# An antibody Fv against a DUF4318 domain: reading the interface

At the centre of this site sat an arginine, projecting from a strand where both antibody chains could reach it. It belonged to our target, a DUF4318 domain-containing protein from Eubacteriales.

The target sequence: MKKELIIFQDTHPKNQTEIKKSIEHFCREHSLEYRFLPQKGAVCFYMDGEFYKTKIEKETLDGPAYWMIRCQCQPRAAKA

The starting Fv: VH: EVQLVESGGGLVQPGKSLKLSCEASGFKFKDYSMHWVRQAPGRGLESVAYIKSNGKTKKYADAVKGRFTVSRDNAKNLLFLQMNILKSEDTAMYYCARDENPHFYWGQGTMVTVSS VL: DIQMTQSPSSLPASLGDRVTINCQASQDIDGFLNWYQQKPGKAPKLLIYYADELADGVPSRFSGSGSGRDSSFTISSLESEDIGSYYCQQSLPFYTTFGPGTKLEIK

Co-folded model of the target and the binder:
Amino acid sequence: MKKELIIFQDTHPKNQTEIKKSIEHFCREHSLEYRFLPQKGAVCFYMDGEFYKTKIEKETLDGPAYWMIRCQCQPRAAKA
Amino acid sequence: EVQLVESGGGLVQPGKSLKLSCEASGFKFKDYSMHWVRQAPGRGLESVAYIKSNGKTKKYADAVKGRFTVSRDNAKNLLFLQMNILKSEDTAMYYCARDENPHFYWGQGTMVTVSS
Amino acid sequence: DIQMTQSPSSLPASLGDRVTINCQASQDIDGFLNWYQQKPGKAPKLLIYYADELADGVPSRFSGSGSGRDSSFTISSLESEDIGSYYCQQSLPFYTTFGPGTKLEIK
């Protein structure tokens, strides 16, 4: 089973800054260590020692639309 | 304004113990991982200890494992370093640092001198 | 542990010189590399984070670059207030380590 975190919110995280703020808020509330990679494009970060990539999804089922920040754990081996 | 103020340094004999404190203000202390970093006179910076924001994960430099214990009191905004079985090579300025993701915010330091 | 090396250990230079300090990690650090300046008797001061991002209030004569294991720090034109020690720091999560430092002196 792939490890993942999904952050639900009712506002669209339109850019990297908004995505990072949502992840920071979640991590601080749950005492999770985090660091964002300094790359452009999709937000990537370490959370408690594991590497995550994000994907933004919209859901419109059964009521007002909401947004999901899907954080998928992926391998990221350090090179010697 | 963010402040980190270390205290508890001093002159101590080898084999004795000393407890350092760092008082934090101007930010939500409980939200941040914290570090102790030391610097021997005329030498470089050396990480000593790390403690997660909730206090449950800790890491230490090899040179201090088994002798030093990092802890925190999030209700009082205090970070601690219990230093046992002190050696002359532990003589250093000890800095409290807040992890800024990805860099540090530094306190002023407190001097520990271990000498007979 | 990620070990950091730094060269040169001592760097005598003249005012107006372009100076470069190199730093190497024992493994790829994903751009988590910071540079600090330290004056005698003072806490370290952040200059560069994320290998190439200039900290607030830091003069533009300071710059950094790096990829993989290798990073460098440059002062484009040395000024007298730049005397001090310089440290690189890897900040890959959770535990950080520092380079041994470079002492920059005006000759």

All the structures and binding changes I will describe were computed, and none was confirmed by measurement. Numbering runs sequentially along each chain, without an antibody numbering scheme, and binder residues are marked VH or VL.

That arginine was target Arg35. Along the chain before it lay helical Arg28 and Glu29 and a loop carrying Ser31 and Glu33, all facing VH. VL covered Phe36 to Pro38, Tyr46, Arg76 and Lys79. Each variant was compared with the parent sequence, meaning the best design up to that point.

## Around the central strand

We began with VH Asn54Ser + VL Tyr50Trp, which was predicted to be unfavorable for binding. In the parent, VH Asn54 in CDR-H2 had rested against target Ser31, while VL Tyr50 in CDR-L2 hydrogen-bonded to the backbone of target Phe36 and leaned on Pro38. Serine is shorter than asparagine, and tryptophan lacks tyrosine's hydroxyl, so either could have mattered. The variant could not be placed reliably on the target, and we cannot divide the blame.

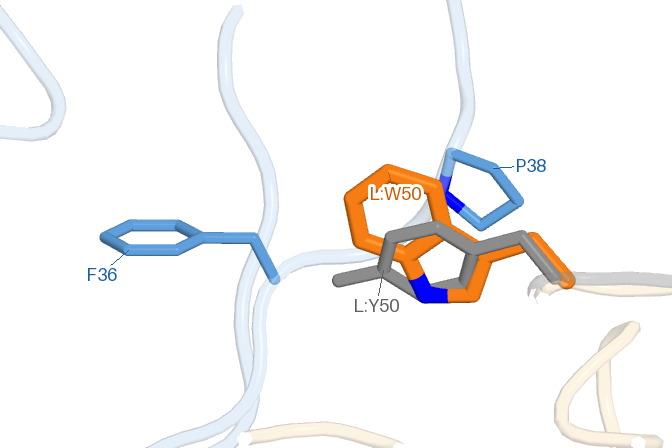
VL Tyr50Trp beside target Phe36 and Pro38, with the old side chain gray, the new one orange and target residues blue, as in all the close-ups. Dashes in these pictures mark polar contacts in a single prediction; the description keeps to bonds found in a majority of the models.

As a result of VL Ser91Asp, predicted affinity decreased. You might expect an acid to be welcome near target Arg35, but this CDR-L3 serine had bonded to it through the backbone, which needs no charge. With no trustworthy binding geometry for the variant, I can only suggest that a carboxylate fitted poorly there.

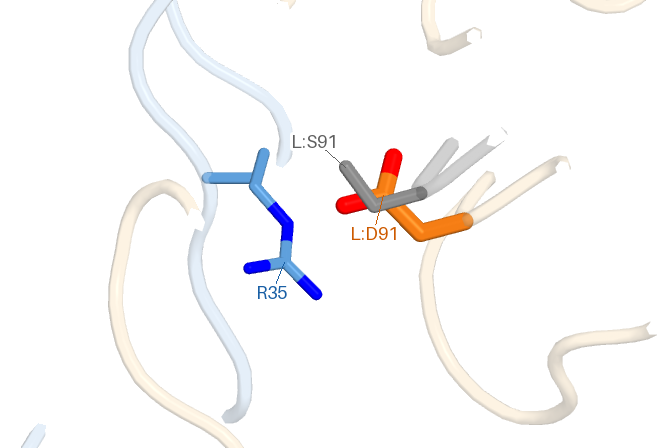
VL Ser91Asp with target Arg35.

After VH Tyr50Asp + VH Asp99Glu, the binder was expected to bind far more loosely. VH Tyr50 had hydrogen-bonded to target Glu33. VH Asp99, in CDR-H3, had formed a salt bridge with target Arg35 while sitting close to that same glutamate. Adding one acid and lengthening another may have crowded negative charge around Glu33, although the modelled placement was again too uncertain to tell.

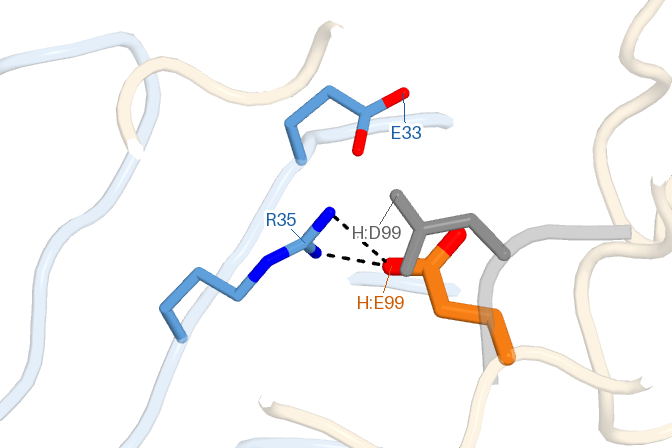
VH Asp99Glu with target Glu33 and Arg35.

## The VH rim and the helix

Judged against the parent sequence, VH Thr57Lys conferred essentially no change in predicted binding. Neither side chain at this CDR-H2 position touched the target consistently, and nearby VH Lys52 lost its contact with target Leu32. So we still had the starting design as parent.

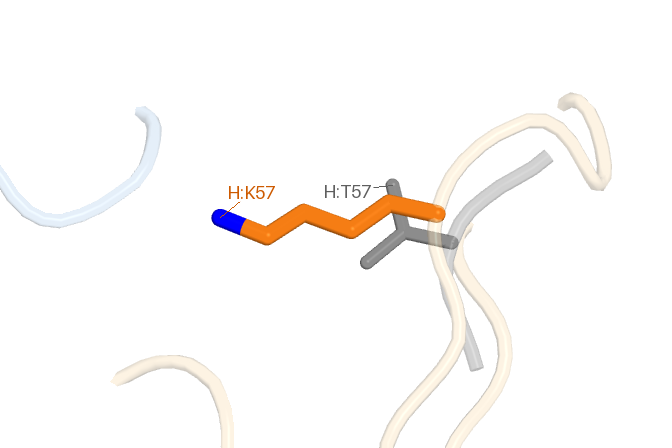
VH Thr57Lys, with no target residue close enough to be drawn.

For VH Asp31Tyr, the computed effect was favorable. The aspartate in CDR-H1 had lain against target Arg28 without forming a salt bridge. Tyrosine kept that contact and added a hydrogen bond to target Glu29. Its ring and hydroxyl plausibly suited both helix residues, whereas an acid would tend to repel the glutamate. This variant became the parent sequence.

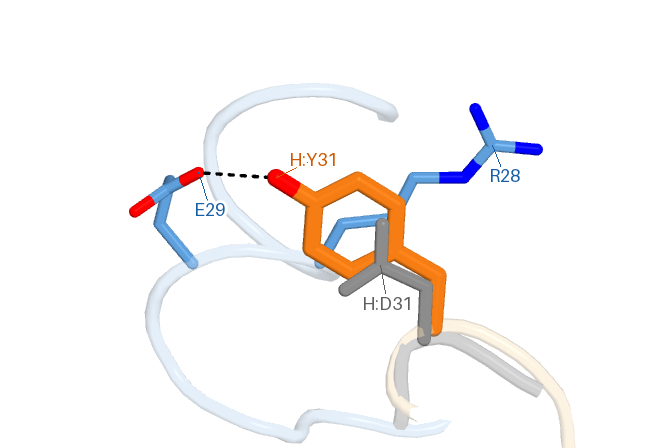
VH Asp31Tyr with target Arg28 and Glu29.

## CDR-L1 and CDR-H2

VH Thr57Lys + VL Phe32Leu was predicted to be favorable for binding. VL Phe32 had spread across target Arg35, Phe36, Leu37 and Tyr46, yet the leucine touched only Arg35. VH Lys57 still had no stable partner. Elsewhere, VH Asn101 gained a hydrogen bond to the backbone of target Tyr34, and VH Lys52 let go of target Leu32.

Perhaps the smaller side chain let the loops settle better. The lysine's earlier neutrality points toward the leucine, but that was in another parent, and the leucine was never introduced alone. Both substitutions were carried forward.

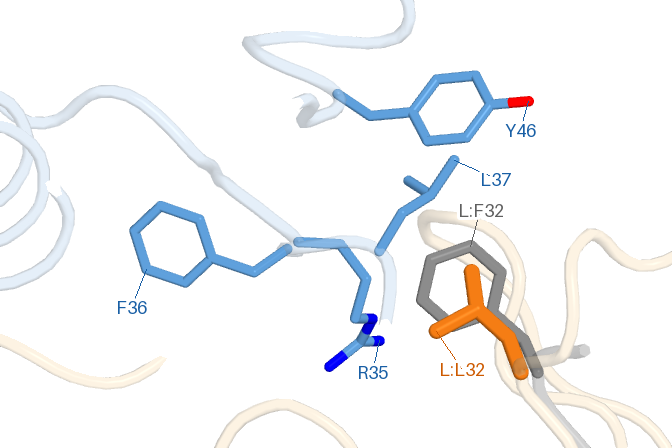
VL Phe32Leu with target Arg35, Phe36, Leu37 and Tyr46.

As a result of VL Leu32Ser, predicted affinity fell sharply. Serine gave up the contact with target Arg35 and only grazed Leu37, and a hydrogen bond gained between VH Asn101 and Arg35 did not compensate. Presumably a small polar group left the hydrocarbon stem of the arginine poorly covered.

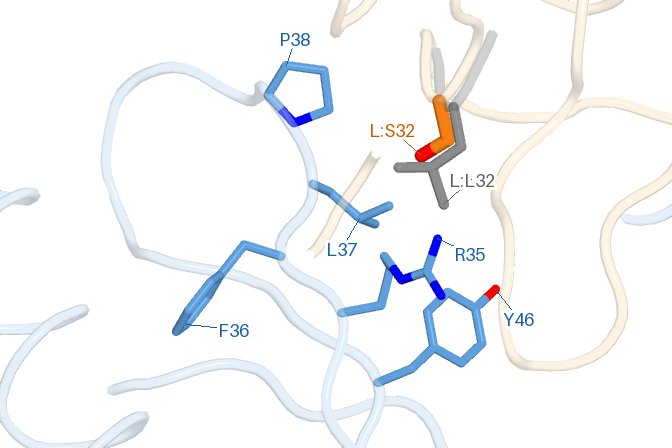
VL Leu32Ser with target Arg35, Phe36, Leu37, Pro38 and Tyr46.

After VL Asp28Asn, the binder was predicted to bind much as before. The aspartate in CDR-L1 had only brushed target Lys79, and asparagine sat more firmly against it. The charge apparently contributed little at this edge, and the parent sequence stayed.

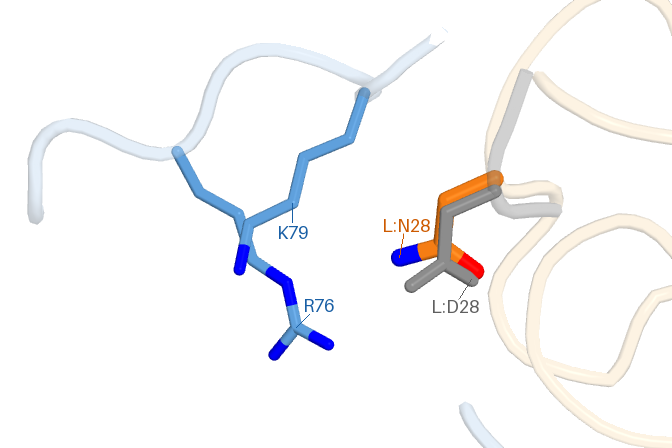
VL Asp28Asn with target Arg76 and Lys79.

Relative to the parent sequence, VH Lys52Ile + VH Asn54Arg conferred diminished predicted binding. VH Lys52 had hydrogen-bonded to the backbone of target Ser31 and formed a salt bridge with Asp48. Isoleucine could do neither, and instead lay against target Leu32 and Glu33. VH Arg54 kept the asparagine's contact with target Ser31, bonded to it through the backbone, and reached the backbone of Glu29. I suspect the lost salt bridge outweighed those gains, but the substitutions were not separated.

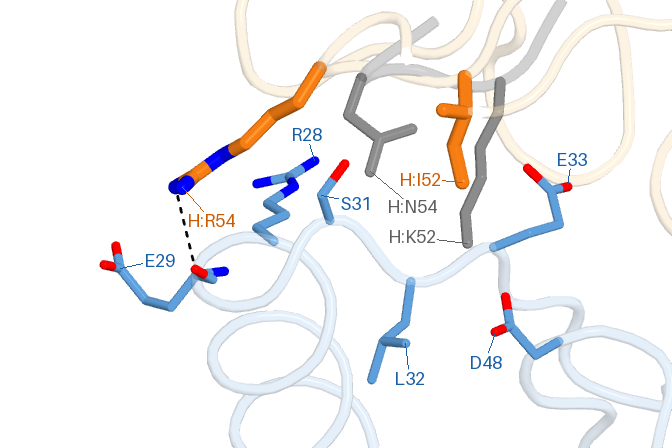
VH Lys52Ile + VH Asn54Arg with target Arg28, Glu29, Ser31, Leu32, Glu33 and Asp48.

With VL Gly31Thr, the computed effect was unfavorable. Both residues merely skimmed target Pro38. VH Asn101 gained a hydrogen bond to target Arg35, and VL Leu32 reached target Leu37, so the contacts did not explain the loss. CDR-L1 may have needed the backbone freedom of glycine.

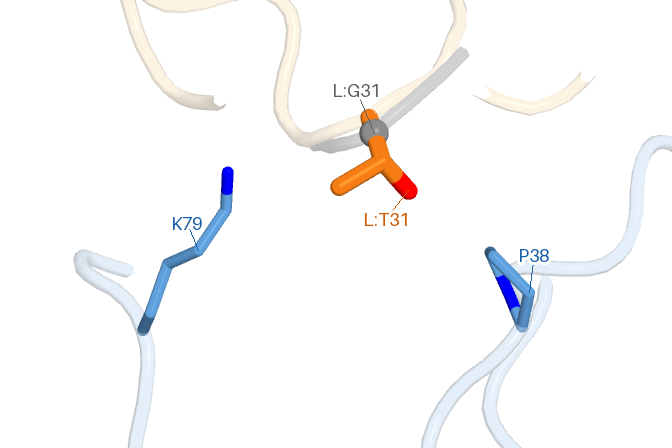
VL Gly31Thr with target Pro38 and Lys79.

## The CDR3 loops

VL Pro93Leu was predicted to be favorable for binding. The proline in CDR-L3 had sat against target Arg35 and Tyr46, whereas leucine hardly reached Arg35. The gains appeared on the other chain, where VH Tyr31 settled against target Glu29, VH Tyr32 against Arg28, and VH Lys57 against Glu33.

In exchange, VH Asn101 lost its hydrogen bond to the backbone of target Tyr34 and its packing against Arg35, and VL Phe94 left target Asp48. My inference is that removing the rigid proline let the whole Fv reseat. This became the parent sequence.

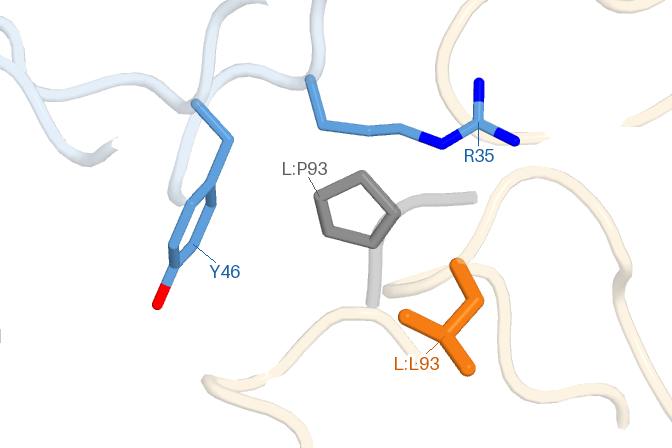
VL Pro93Leu with target Arg35 and Tyr46.

As a result of VH Tyr32Glu + VH Asn101Trp, predicted affinity dropped steeply. VH Tyr32 had both lain against target Arg28 and hydrogen-bonded to it, and glutamate replaced that with a salt bridge. VH Asn101 had hydrogen-bonded to target Tyr34 and Arg35, while tryptophan simply rested on Arg35. VH Tyr31 also lost its packing against target Glu29, and VL Leu32 lost Arg35. The bulky ring may have disturbed the polar centre, though either substitution could have been responsible.

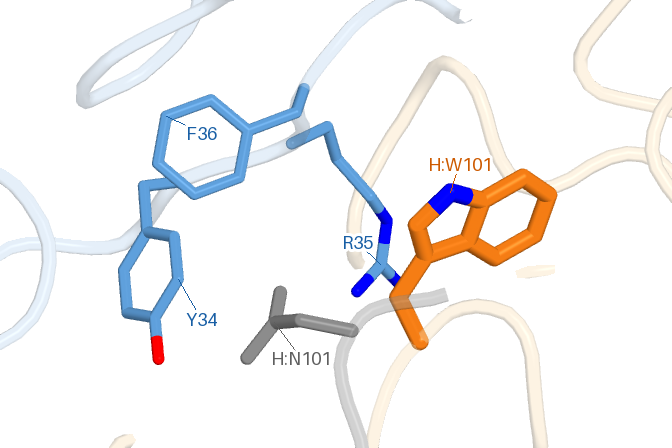
VH Asn101Trp with target Tyr34, Arg35 and Phe36.

## CDR-L1, from the basic patch to the strand

After VL Asp30Tyr, the binder was predicted to bind more loosely. The aspartate had formed salt bridges with target Arg76 and Lys79, hydrogen-bonded to Tyr46 and touched Leu37. Tyrosine traded all that for contact with target Phe51, and VH lost some of its hold on target Arg28, Glu29 and Tyr34. Notice that the same chemical swap had been predicted to help at VH position 31. Here the acid had salt bridges to lose, which probably made the difference.

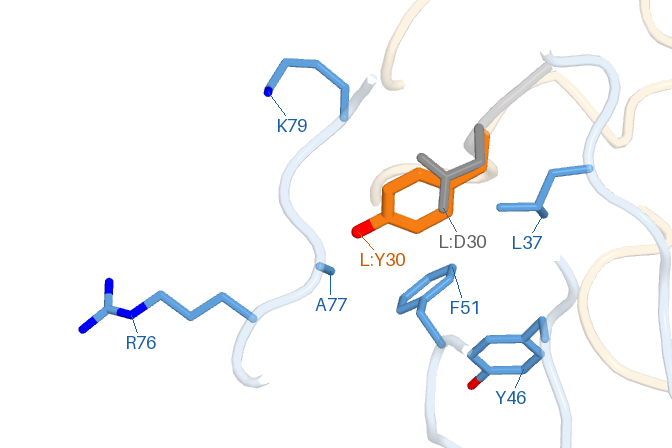
VL Asp30Tyr with target Leu37, Tyr46, Phe51, Arg76, Ala77 and Lys79.

Judged against the parent sequence, VL Leu32Trp conferred greatly diminished predicted binding. Where leucine had touched only target Arg35, tryptophan also covered Phe36, Leu37 and Tyr46 and hydrogen-bonded to the Phe36 backbone. VH Pro102 reached Arg35 too. But VL Asp30 lost target Leu37 and its bond to Tyr46, and VL Tyr50 no longer lay against target Phe36. The large ring seems to have made its contacts at its neighbours' expense.

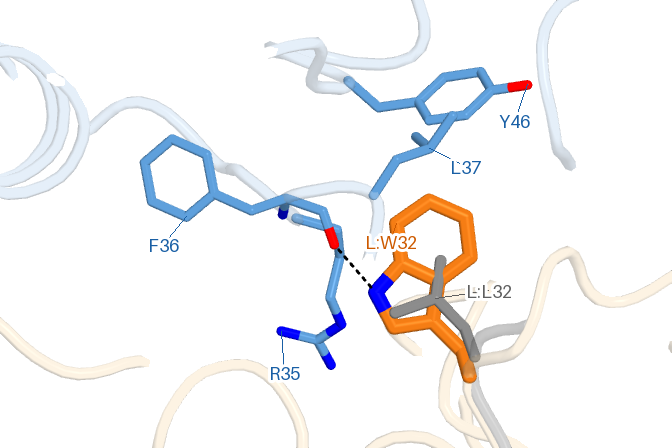
VL Leu32Trp with target Arg35, Phe36, Leu37 and Tyr46.

For VL Leu32Arg, the computed effect was strongly unfavorable. The new side chain left target Arg35 for Leu37, and VL Tyr50 again lost its packing against target Phe36. A positive charge was probably unwelcome beside the target's own arginine.

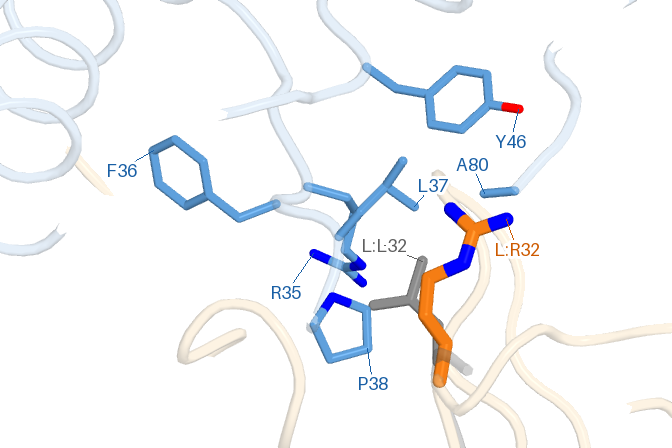
VL Leu32Arg with target Arg35, Phe36, Leu37, Pro38, Tyr46 and Ala80.

VL Ile29Thr was predicted to be neutral for binding. Neither residue made lasting contact with the target, which fits that indifference, and the substitution was not kept.

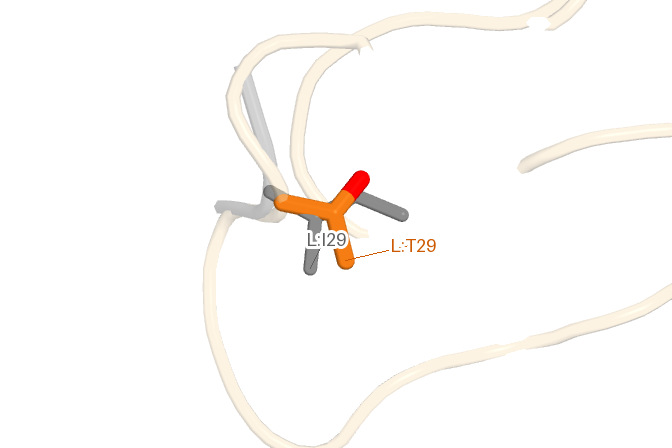
VL Ile29Thr, with no target residue near enough to be drawn.

## The interface as a whole

The best design overall carried VH Asp31Tyr + VH Thr57Lys + VL Phe32Leu + VL Pro93Leu. It was predicted to bind far better than the start, with a confidently modelled interface in which VH Lys57 formed a salt bridge with target Glu33.

Its sequence: VH: EVQLVESGGGLVQPGKSLKLSCEASGFKFKYYSMHWVRQAPGRGLESVAYIKSNGKKKKYADAVKGRFTVSRDNAKNLLFLQMNILKSEDTAMYYCARDENPHFYWGQGTMVTVSS VL: DIQMTQSPSSLPASLGDRVTINCQASQDIDGLLNWYQQKPGKAPKLLIYYADELADGVPSRFSGSGSGRDSSFTISSLESEDIGSYYCQQSLLFYTTFGPGTKLEIK

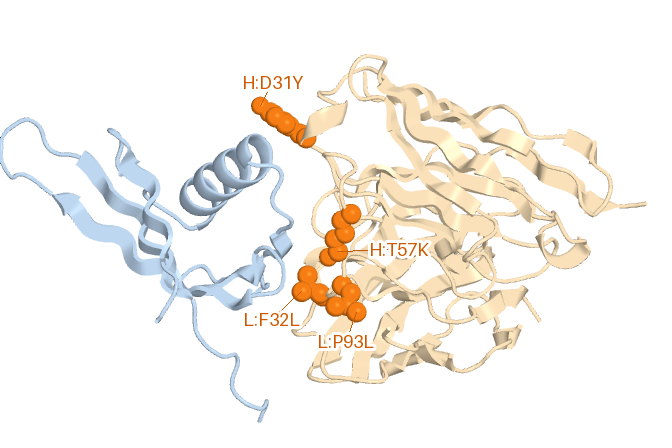
The whole final complex, with the target pale blue, the binder pale orange and the side chains that differ from the start as orange spheres.

So what did this target want? At target Arg35, the predictions favored a mixed surround: an acid at VH 99, asparagine at VH 101, serine at VL 91 and a medium-sized nonpolar residue at VL 32. Leucine suited that last position, while serine, tryptophan and arginine were all strongly disfavored.

On one flank, they favored tyrosines at VH 31 and 32 against target Arg28 and Glu29, and the best design met target Glu33 and Asp48 with VH Tyr50, Lys52 and Lys57. On the other, they favored aspartate at VL 30 for target Arg76 and Lys79, glycine at VL 31 and leucine over proline at VL 93, with VL Tyr50 retained against target Phe36. Support for VH 32, 50, 52, 57, 99 and 101 and VL 50 came from contacts and paired substitutions, so treat it with more caution.

Finally, the predictions argued against adding acid near target Glu33, giving up established salt bridges, and forcing bulky rings against the central strand. A side chain that touched more of the target did not necessarily bring better predicted binding.